Target, a ribonuclease P protein component from Candidatus Wolfebacteria: MLQKFFRLPIQEWMKDKKSKTIAIKGNFFIVRKRENGKNFSRFGVLASAKVFRGAVKRNRIKRKIFEAIRVSGLCQIPGKDILISVLPVAAGLPEEKIMESLPIILEKI

Starting binder, a 122-residue nanobody: QVQLQESGGGLVQAGGSLRLSCAASGNLFGILATGWYRQAPGKEREFVAGIFGNGDTVYADSVKGRFTISRDNAKNTVYLQMNSLKPEDTAVYYCAVVKDDAYSPDPWSQYWGQGTQVTVSS

The predicted pose of the binder on its target:
């Protein structure tokens, strides 16, 4: 479980229209990163109801993504706010298949 | 601002084949993936197959080995080759495009075609 200190406030992210944002594109994810000026990184996960209509499934995939981030140690990398969005193609697939692609895109952060 | 037009549906006997086309027009910049979905009467829309910007493909288990998704970039068209069709493949088939969209509440947008009917008789 990723500690709250390392979690990105997604509402604040969405309101910020001025920060330079770099996109990293994967098959089931799009990852956006911004500079945050801190000596650590924060991560947010967006799994919208358009992709996962059930809250239980939505929360389960988010938890798995946050656990992968925690184990990777990526929060120790300084200076980044990272938003990970799950793409609609993922909705029709087993979670295992979606999660197989996550390490590949995390390496590019 | 992407328009999608499906074509190639029709009536076919079980064991037969059809090829669906999804022609895209309008603003095609930033496409992340194109997918095929289907909806049978009284059921929810379900994923069938997808092709990503890098050319990778993905299939629902129910169609794997029978359906093939492909892309012709010169024509801005994605195809679904459907072989060994079964009555349970009967549905309206929709294509959808996912685009990179940094300015929406989700950082992607999805566009849908109007659908094409596929009917597989026994």

The site combined strand residues K25, I30, R32 and S85, a loop carrying K50 and V51, and a largely nonpolar stretch from L87 to L93, with N27 and F28 nearby. The nanobody met it with all three CDR loops and part of its framework. Numbering is sequential along each chain and follows no antibody scheme. All structures and binding outcomes here were computed, and none was measured.

## Variant 1: N54F/V98Y

In the binder, N54 grazed the target's N27, and V98 rested against P88. With both made aromatic, the variant scored far below the starting design and had no reliable pose. A tyrosine may have been too bulky beside P88, though N54F could also have been responsible.

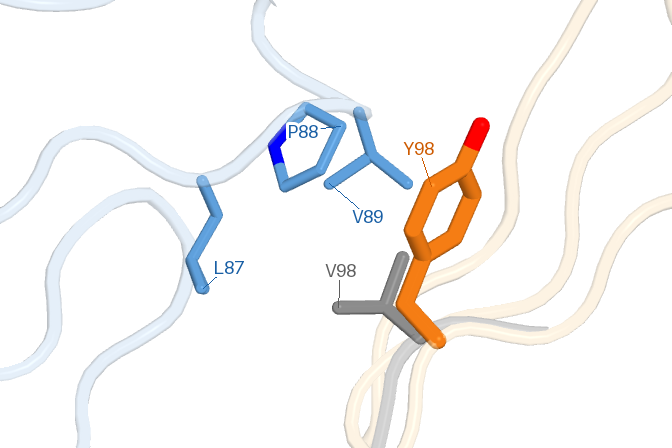
V98Y beside the target's L87, P88 and V89, with the old side chain in gray, the new one in orange and target residues in blue. Only one of the repeated predictions is pictured each time, with dashes for its possible hydrogen bonds; only those that persist from model to model count as bonds in the text.

## Variant 2: V98M/Q110I

The binder's V98 and Q110 both lay against the target's P88. Replacing them put the variant far behind in the prediction. M98 still reached P88, but I110 hardly did, and the binder's D100 lost contact with I30. Despite a new hydrogen bond from the binder's D106 to S48, the fit around the proline seemed to suffer.

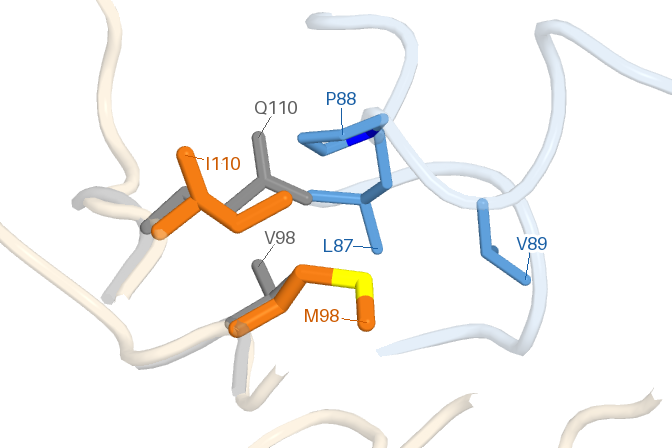
V98M/Q110I near the target's L87, P88 and V89.

## Variant 3: F52Y/D56P

In CDR2, F52 nestled against the target's N27, F28 and V89, while D56 hydrogen-bonded to N27. This variant was expected to be a much weaker binder, and its placement was uncertain. Proline cannot make that side-chain hydrogen bond and restricts the backbone, while tyrosine adds a hydroxyl that is costly to bury. Either could have mattered.

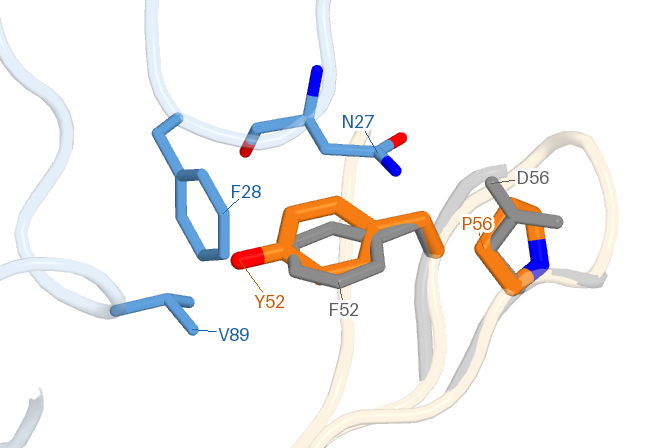
F52Y/D56P laid onto the earlier pose, with the target's N27, F28 and V89.

## Variant 4: V98Q/D106M

The binder's V98 touched P88, and its D106 formed a salt bridge with the target's K50. The edited design scored below the start. Q98 kept P88 and hydrogen-bonded to the backbone of V89, while M106 leaned on the target's M14. These gains apparently did not repay the loss of the charge pair.

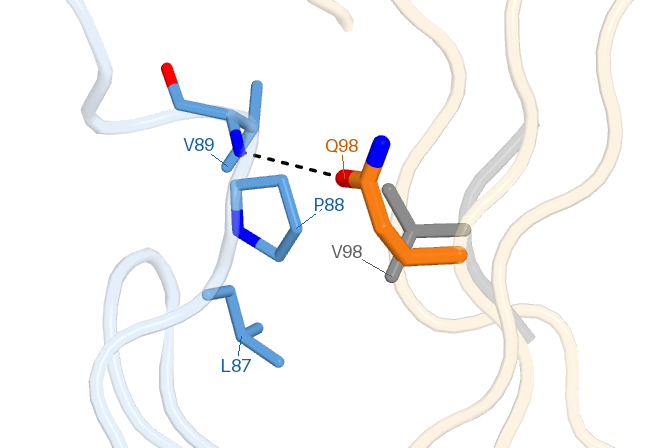
V98Q next to the target's L87, P88 and V89.

## Variant 5: F29G/G30S

Neither F29 nor G30, both in CDR1, had a lasting contact with the target. The variant came out ahead in the prediction and became the working design. The new residues made no steady contact either, but in CDR3, P105 gained the target's M14 and D106 a backbone hydrogen bond to S85, while P107 slipped off S85. Any benefit was probably indirect, perhaps through loop shape.

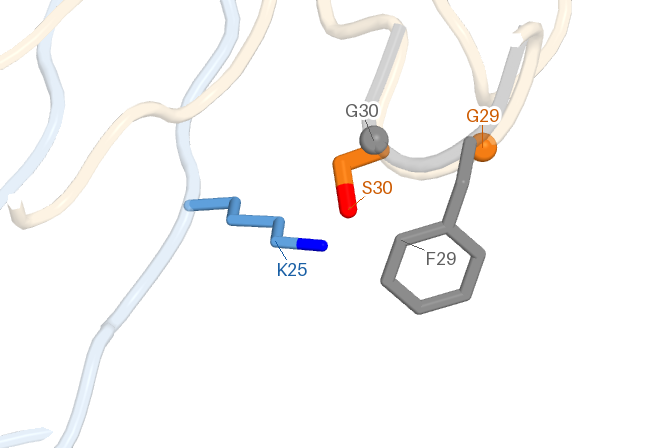
F29G/G30S with the target's K25.

## Variant 6: Y59E/D100R/D101N

The binder's Y59 brushed L93. Its D100 lay against K25 and I30 and paired with R32, to which D101 made a backbone hydrogen bond. The variant scored far below the working design, with no dependable pose. An arginine facing the target's K25 and R32 would replace attraction with repulsion, a plausible cause among the three edits.

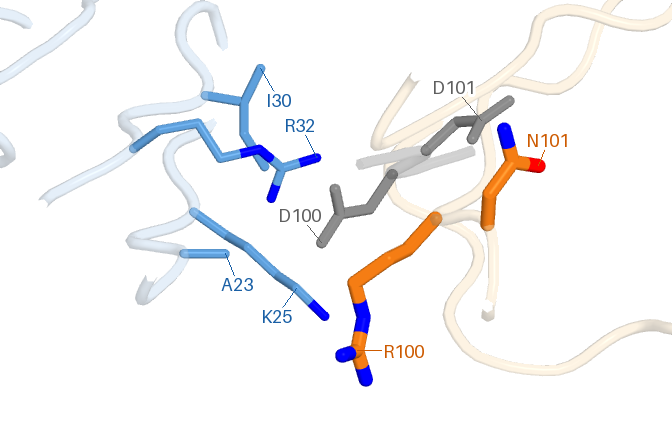
D100R/D101N laid onto the earlier pose, facing the target's A23, K25, I30 and R32.

## Variant 7: L32M/D106V

The binder's L32 sat against K25, I30 and L87, and D106 held both the K50 salt bridge and the backbone bond to S85. A weaker binder was predicted. M32 kept the leucine's partners and V106 kept the backbone bond, but the salt bridge vanished, as did a hydrogen bond from the binder's W108 to S85. Position 106 looked the likelier cause.

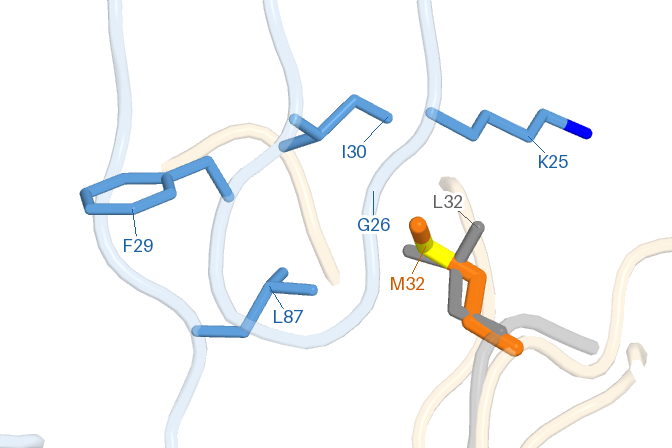
L32M among the target's K25, G26, F29, I30 and L87.

## Variant 8: F52V/Y59T/P105V

On the binder, F52 covered N27, F28 and V89, Y59 skimmed L93, and P105 touched M14. The three edits left the variant behind in the prediction. V52 no longer reached F28, T59 had no steady partner, and V105 only grazed M14 and L46. The binder's V58 picked up F28, but perhaps could not substitute for an aromatic ring.

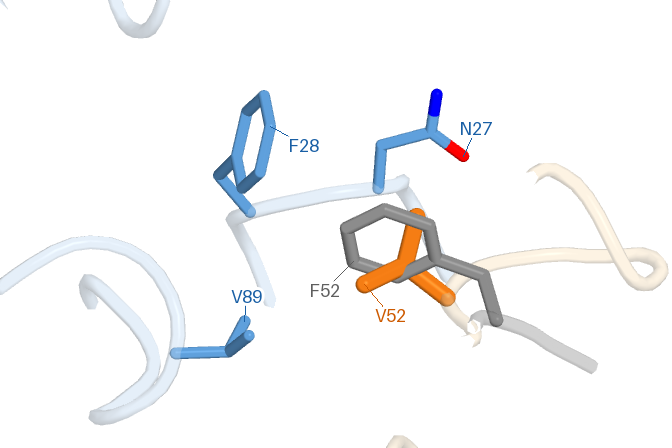
F52V against the target's N27, F28 and V89.

## Variant 9: G29S/Y103D

The binder's G29 and Y103 both lacked steady target contacts. This variant scored level with the working design and was not kept. S29 and D103 found no partners either. Framework residue F47 lost contact with the target's V89 and G92, at no evident net cost.

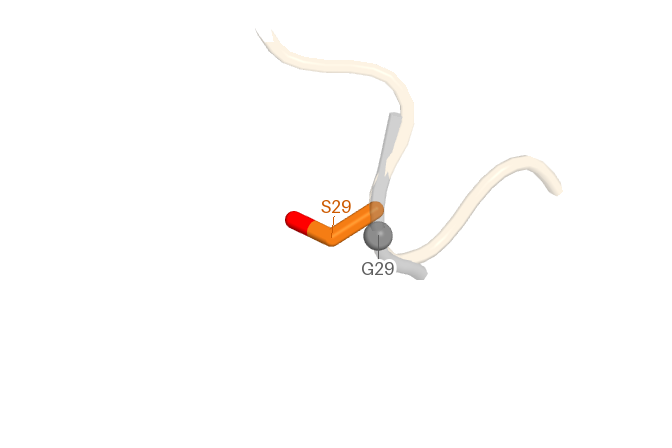
G29S, with no target residue near enough to be drawn.

## Variant 10: P105I/D106A

In CDR3, P105 rested on the target's M14, while D106 engaged K50 and S85. The variant scored below the working design. I105 made only glancing contact with M14 and L46, and A106 with S85. As with methionine and valine at 106, the salt bridge was gone, suggesting that the negative charge mattered.

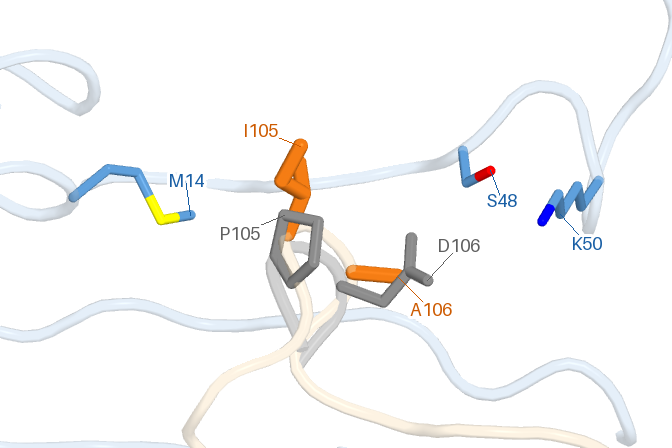
P105I/D106A near the target's M14, S48 and K50.

## Variant 11: D100S/Y103D

The binder's D100 contacted K25 and I30 and was salt-bridged to R32, whereas Y103 had no regular partner. The variant was expected to be a stronger binder, and it became the working design. S100 gave up the salt bridge but hydrogen-bonded to K25, and D103 stayed unengaged. The backbone bond to R32 passed from the binder's P107 to P105, while its N54 and W108 lost hydrogen bonds. These contacts did not clearly explain the gain, although a small polar residue evidently fitted at 100.

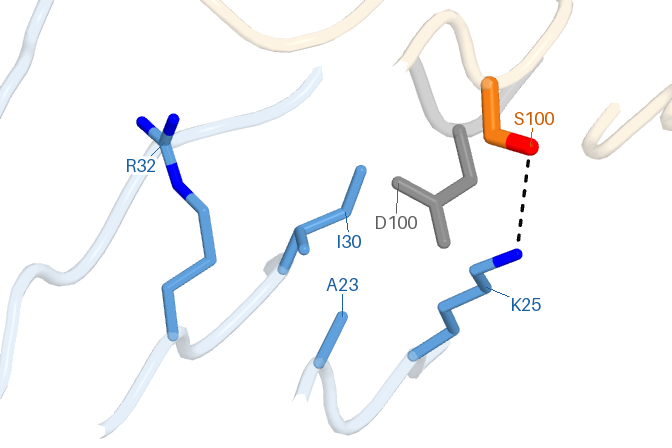
D100S beside the target's A23, K25, I30 and R32.

## Variant 12: D56Y/D106N

The binder's D56 hydrogen-bonded to N27, and D106 bound K50 and S85. Replacing both aspartates put the variant far behind in the prediction, without a trustworthy pose. Asparagine keeps roughly the shape of aspartate but not its charge, and tyrosine may have crowded N27. Their effects could not be separated.

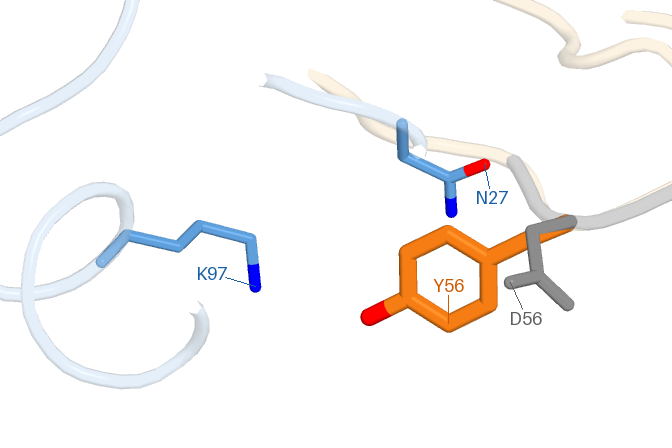
D56Y laid onto the earlier pose, with the target's N27 and K97.

## Variant 13: W108M/Q110M

The binder's W108 spanned K50, V51, L87 and P88, and Q110 also touched P88. With methionine at both positions, the variant scored far below the working design and could not be placed with confidence. A flexible chain probably could not cover the surface that tryptophan's broad, rigid ring had filled, though Q110M may have contributed.

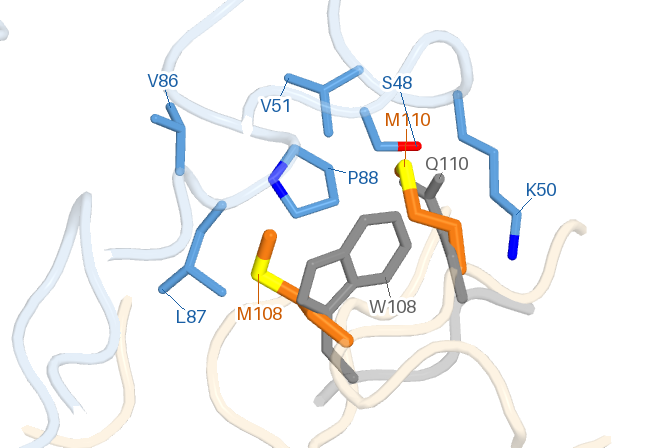
W108M/Q110M laid onto the earlier pose, with the target's S48, K50, V51, V86, L87 and P88.

## Variant 14: A33V/S100D/P107L

The binder's A33 only just reached V89, S100 hydrogen-bonded to K25, and P107 lay on I30 and R32. This variant came out ahead in the prediction and took over as the working design. V33 settled against V89, and the restored D100 paired with R32 again. L107 extended across R32, L46, L83 and S85, with a backbone hydrogen bond to R32. The binder's N54, D106 and W108 also gained hydrogen bonds, while P105 lost its contacts. Fuller nonpolar packing was a likely benefit, but no edit was tested alone.

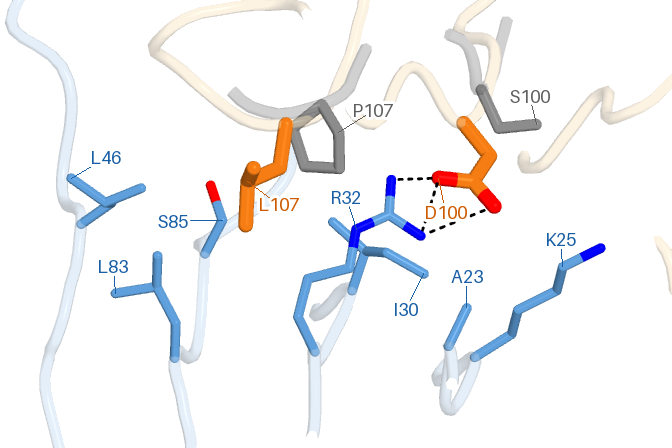
S100D/P107L with the target's K25, I30, R32, L46, L83 and S85.

## Variant 15: F52Q/D100V/D101E

The binder's F52 lay on N27, F28 and V89, D100 touched I30 and paired with R32, and D101 brushed R32. The prediction was for a much weaker binder. Q52 hydrogen-bonded to the backbone of N27 but left F28 and V89, while V100 and E101 made only slight contacts. Losing both aromatic packing and the R32 pairing probably outweighed a new salt bridge from the binder's D103 to K17.

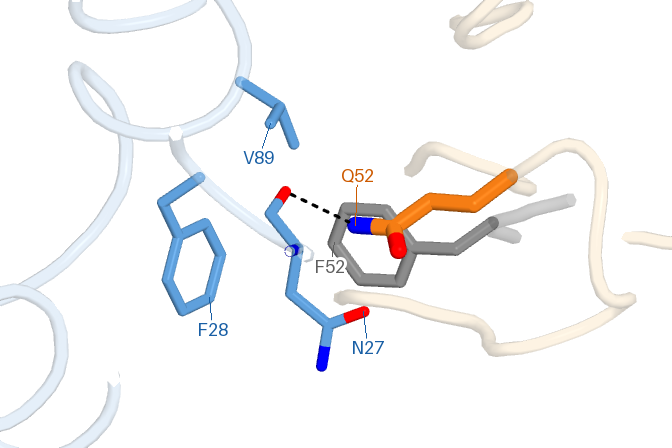
F52Q by the target's N27, F28 and V89.

## Variant 16: D56S/Y59L

In CDR2, D56 hydrogen-bonded to the target's N27, and Y59 grazed L93. The variant scored about the same as the working design, which stayed in place. S56 preserved the hydrogen bond and L59 the light contact, suggesting that position 56 did not need a charge.

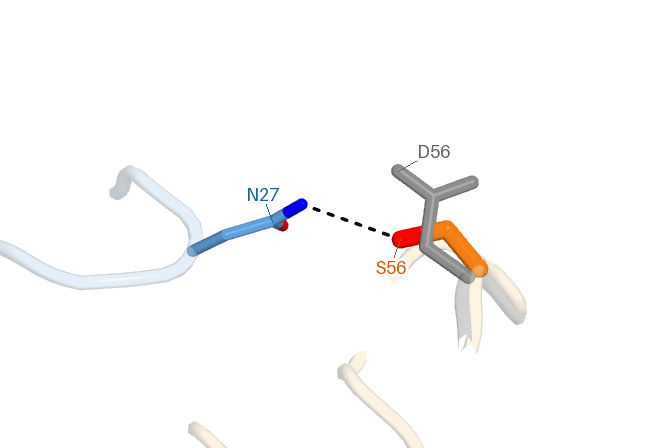
D56S next to the target's N27.

## The resulting design

Variant 14 was the best overall. It carried F29G/G30S/A33V/Y103D/P107L, scored far above the start and had a confidently predicted interface.

Its sequence: QVQLQESGGGLVQAGGSLRLSCAASGNLGSILVTGWYRQAPGKEREFVAGIFGNGDTVYADSVKGRFTISRDNAKNTVYLQMNSLKPEDTAVYYCAVVKDDADSPDLWSQYWGQGTQVTVSS

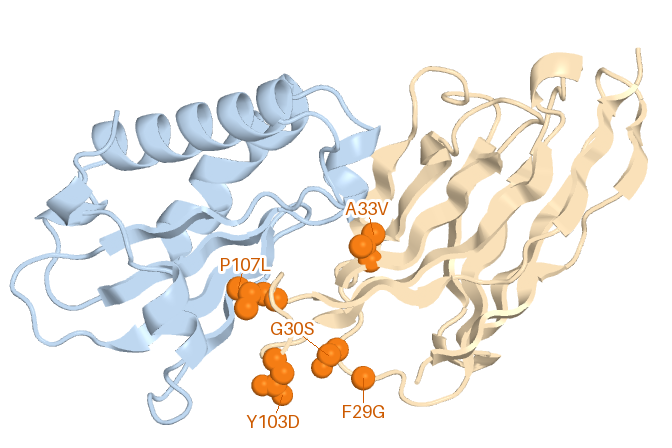
The final complex, with the target in pale blue, the binder in pale orange and side chains that differ from the start as orange spheres.

## What this target wants

Because edits always came in groups, preferences at single positions remained inferences. The predictions favored broad aromatic side chains at two binder positions: W108 over the target's K50, V51, L87 and P88, and F52 over N27, F28 and V89. Around them, the best design placed L32 against K25, I30 and L87, V33 against V89, and L107 against L46 and L83. Framework F47 and CDR2's V58 covered the area around L93, while compact V98 and polar Q110 met P88.

The target's basic residues were best matched by acids: D106 for K50 and, in the final model, D100 for R32 and framework E44 for R53. Position 100 also accepted serine, as did position 56, where a small hydrogen-bonding side chain suited N27.

The predictions argued against removing the charge at 106, replacing F52 or W108, enlarging V98, putting proline or tyrosine at 56, and placing arginine or valine at 100. They favored keeping those anchors while filling out the nonpolar contacts beside them.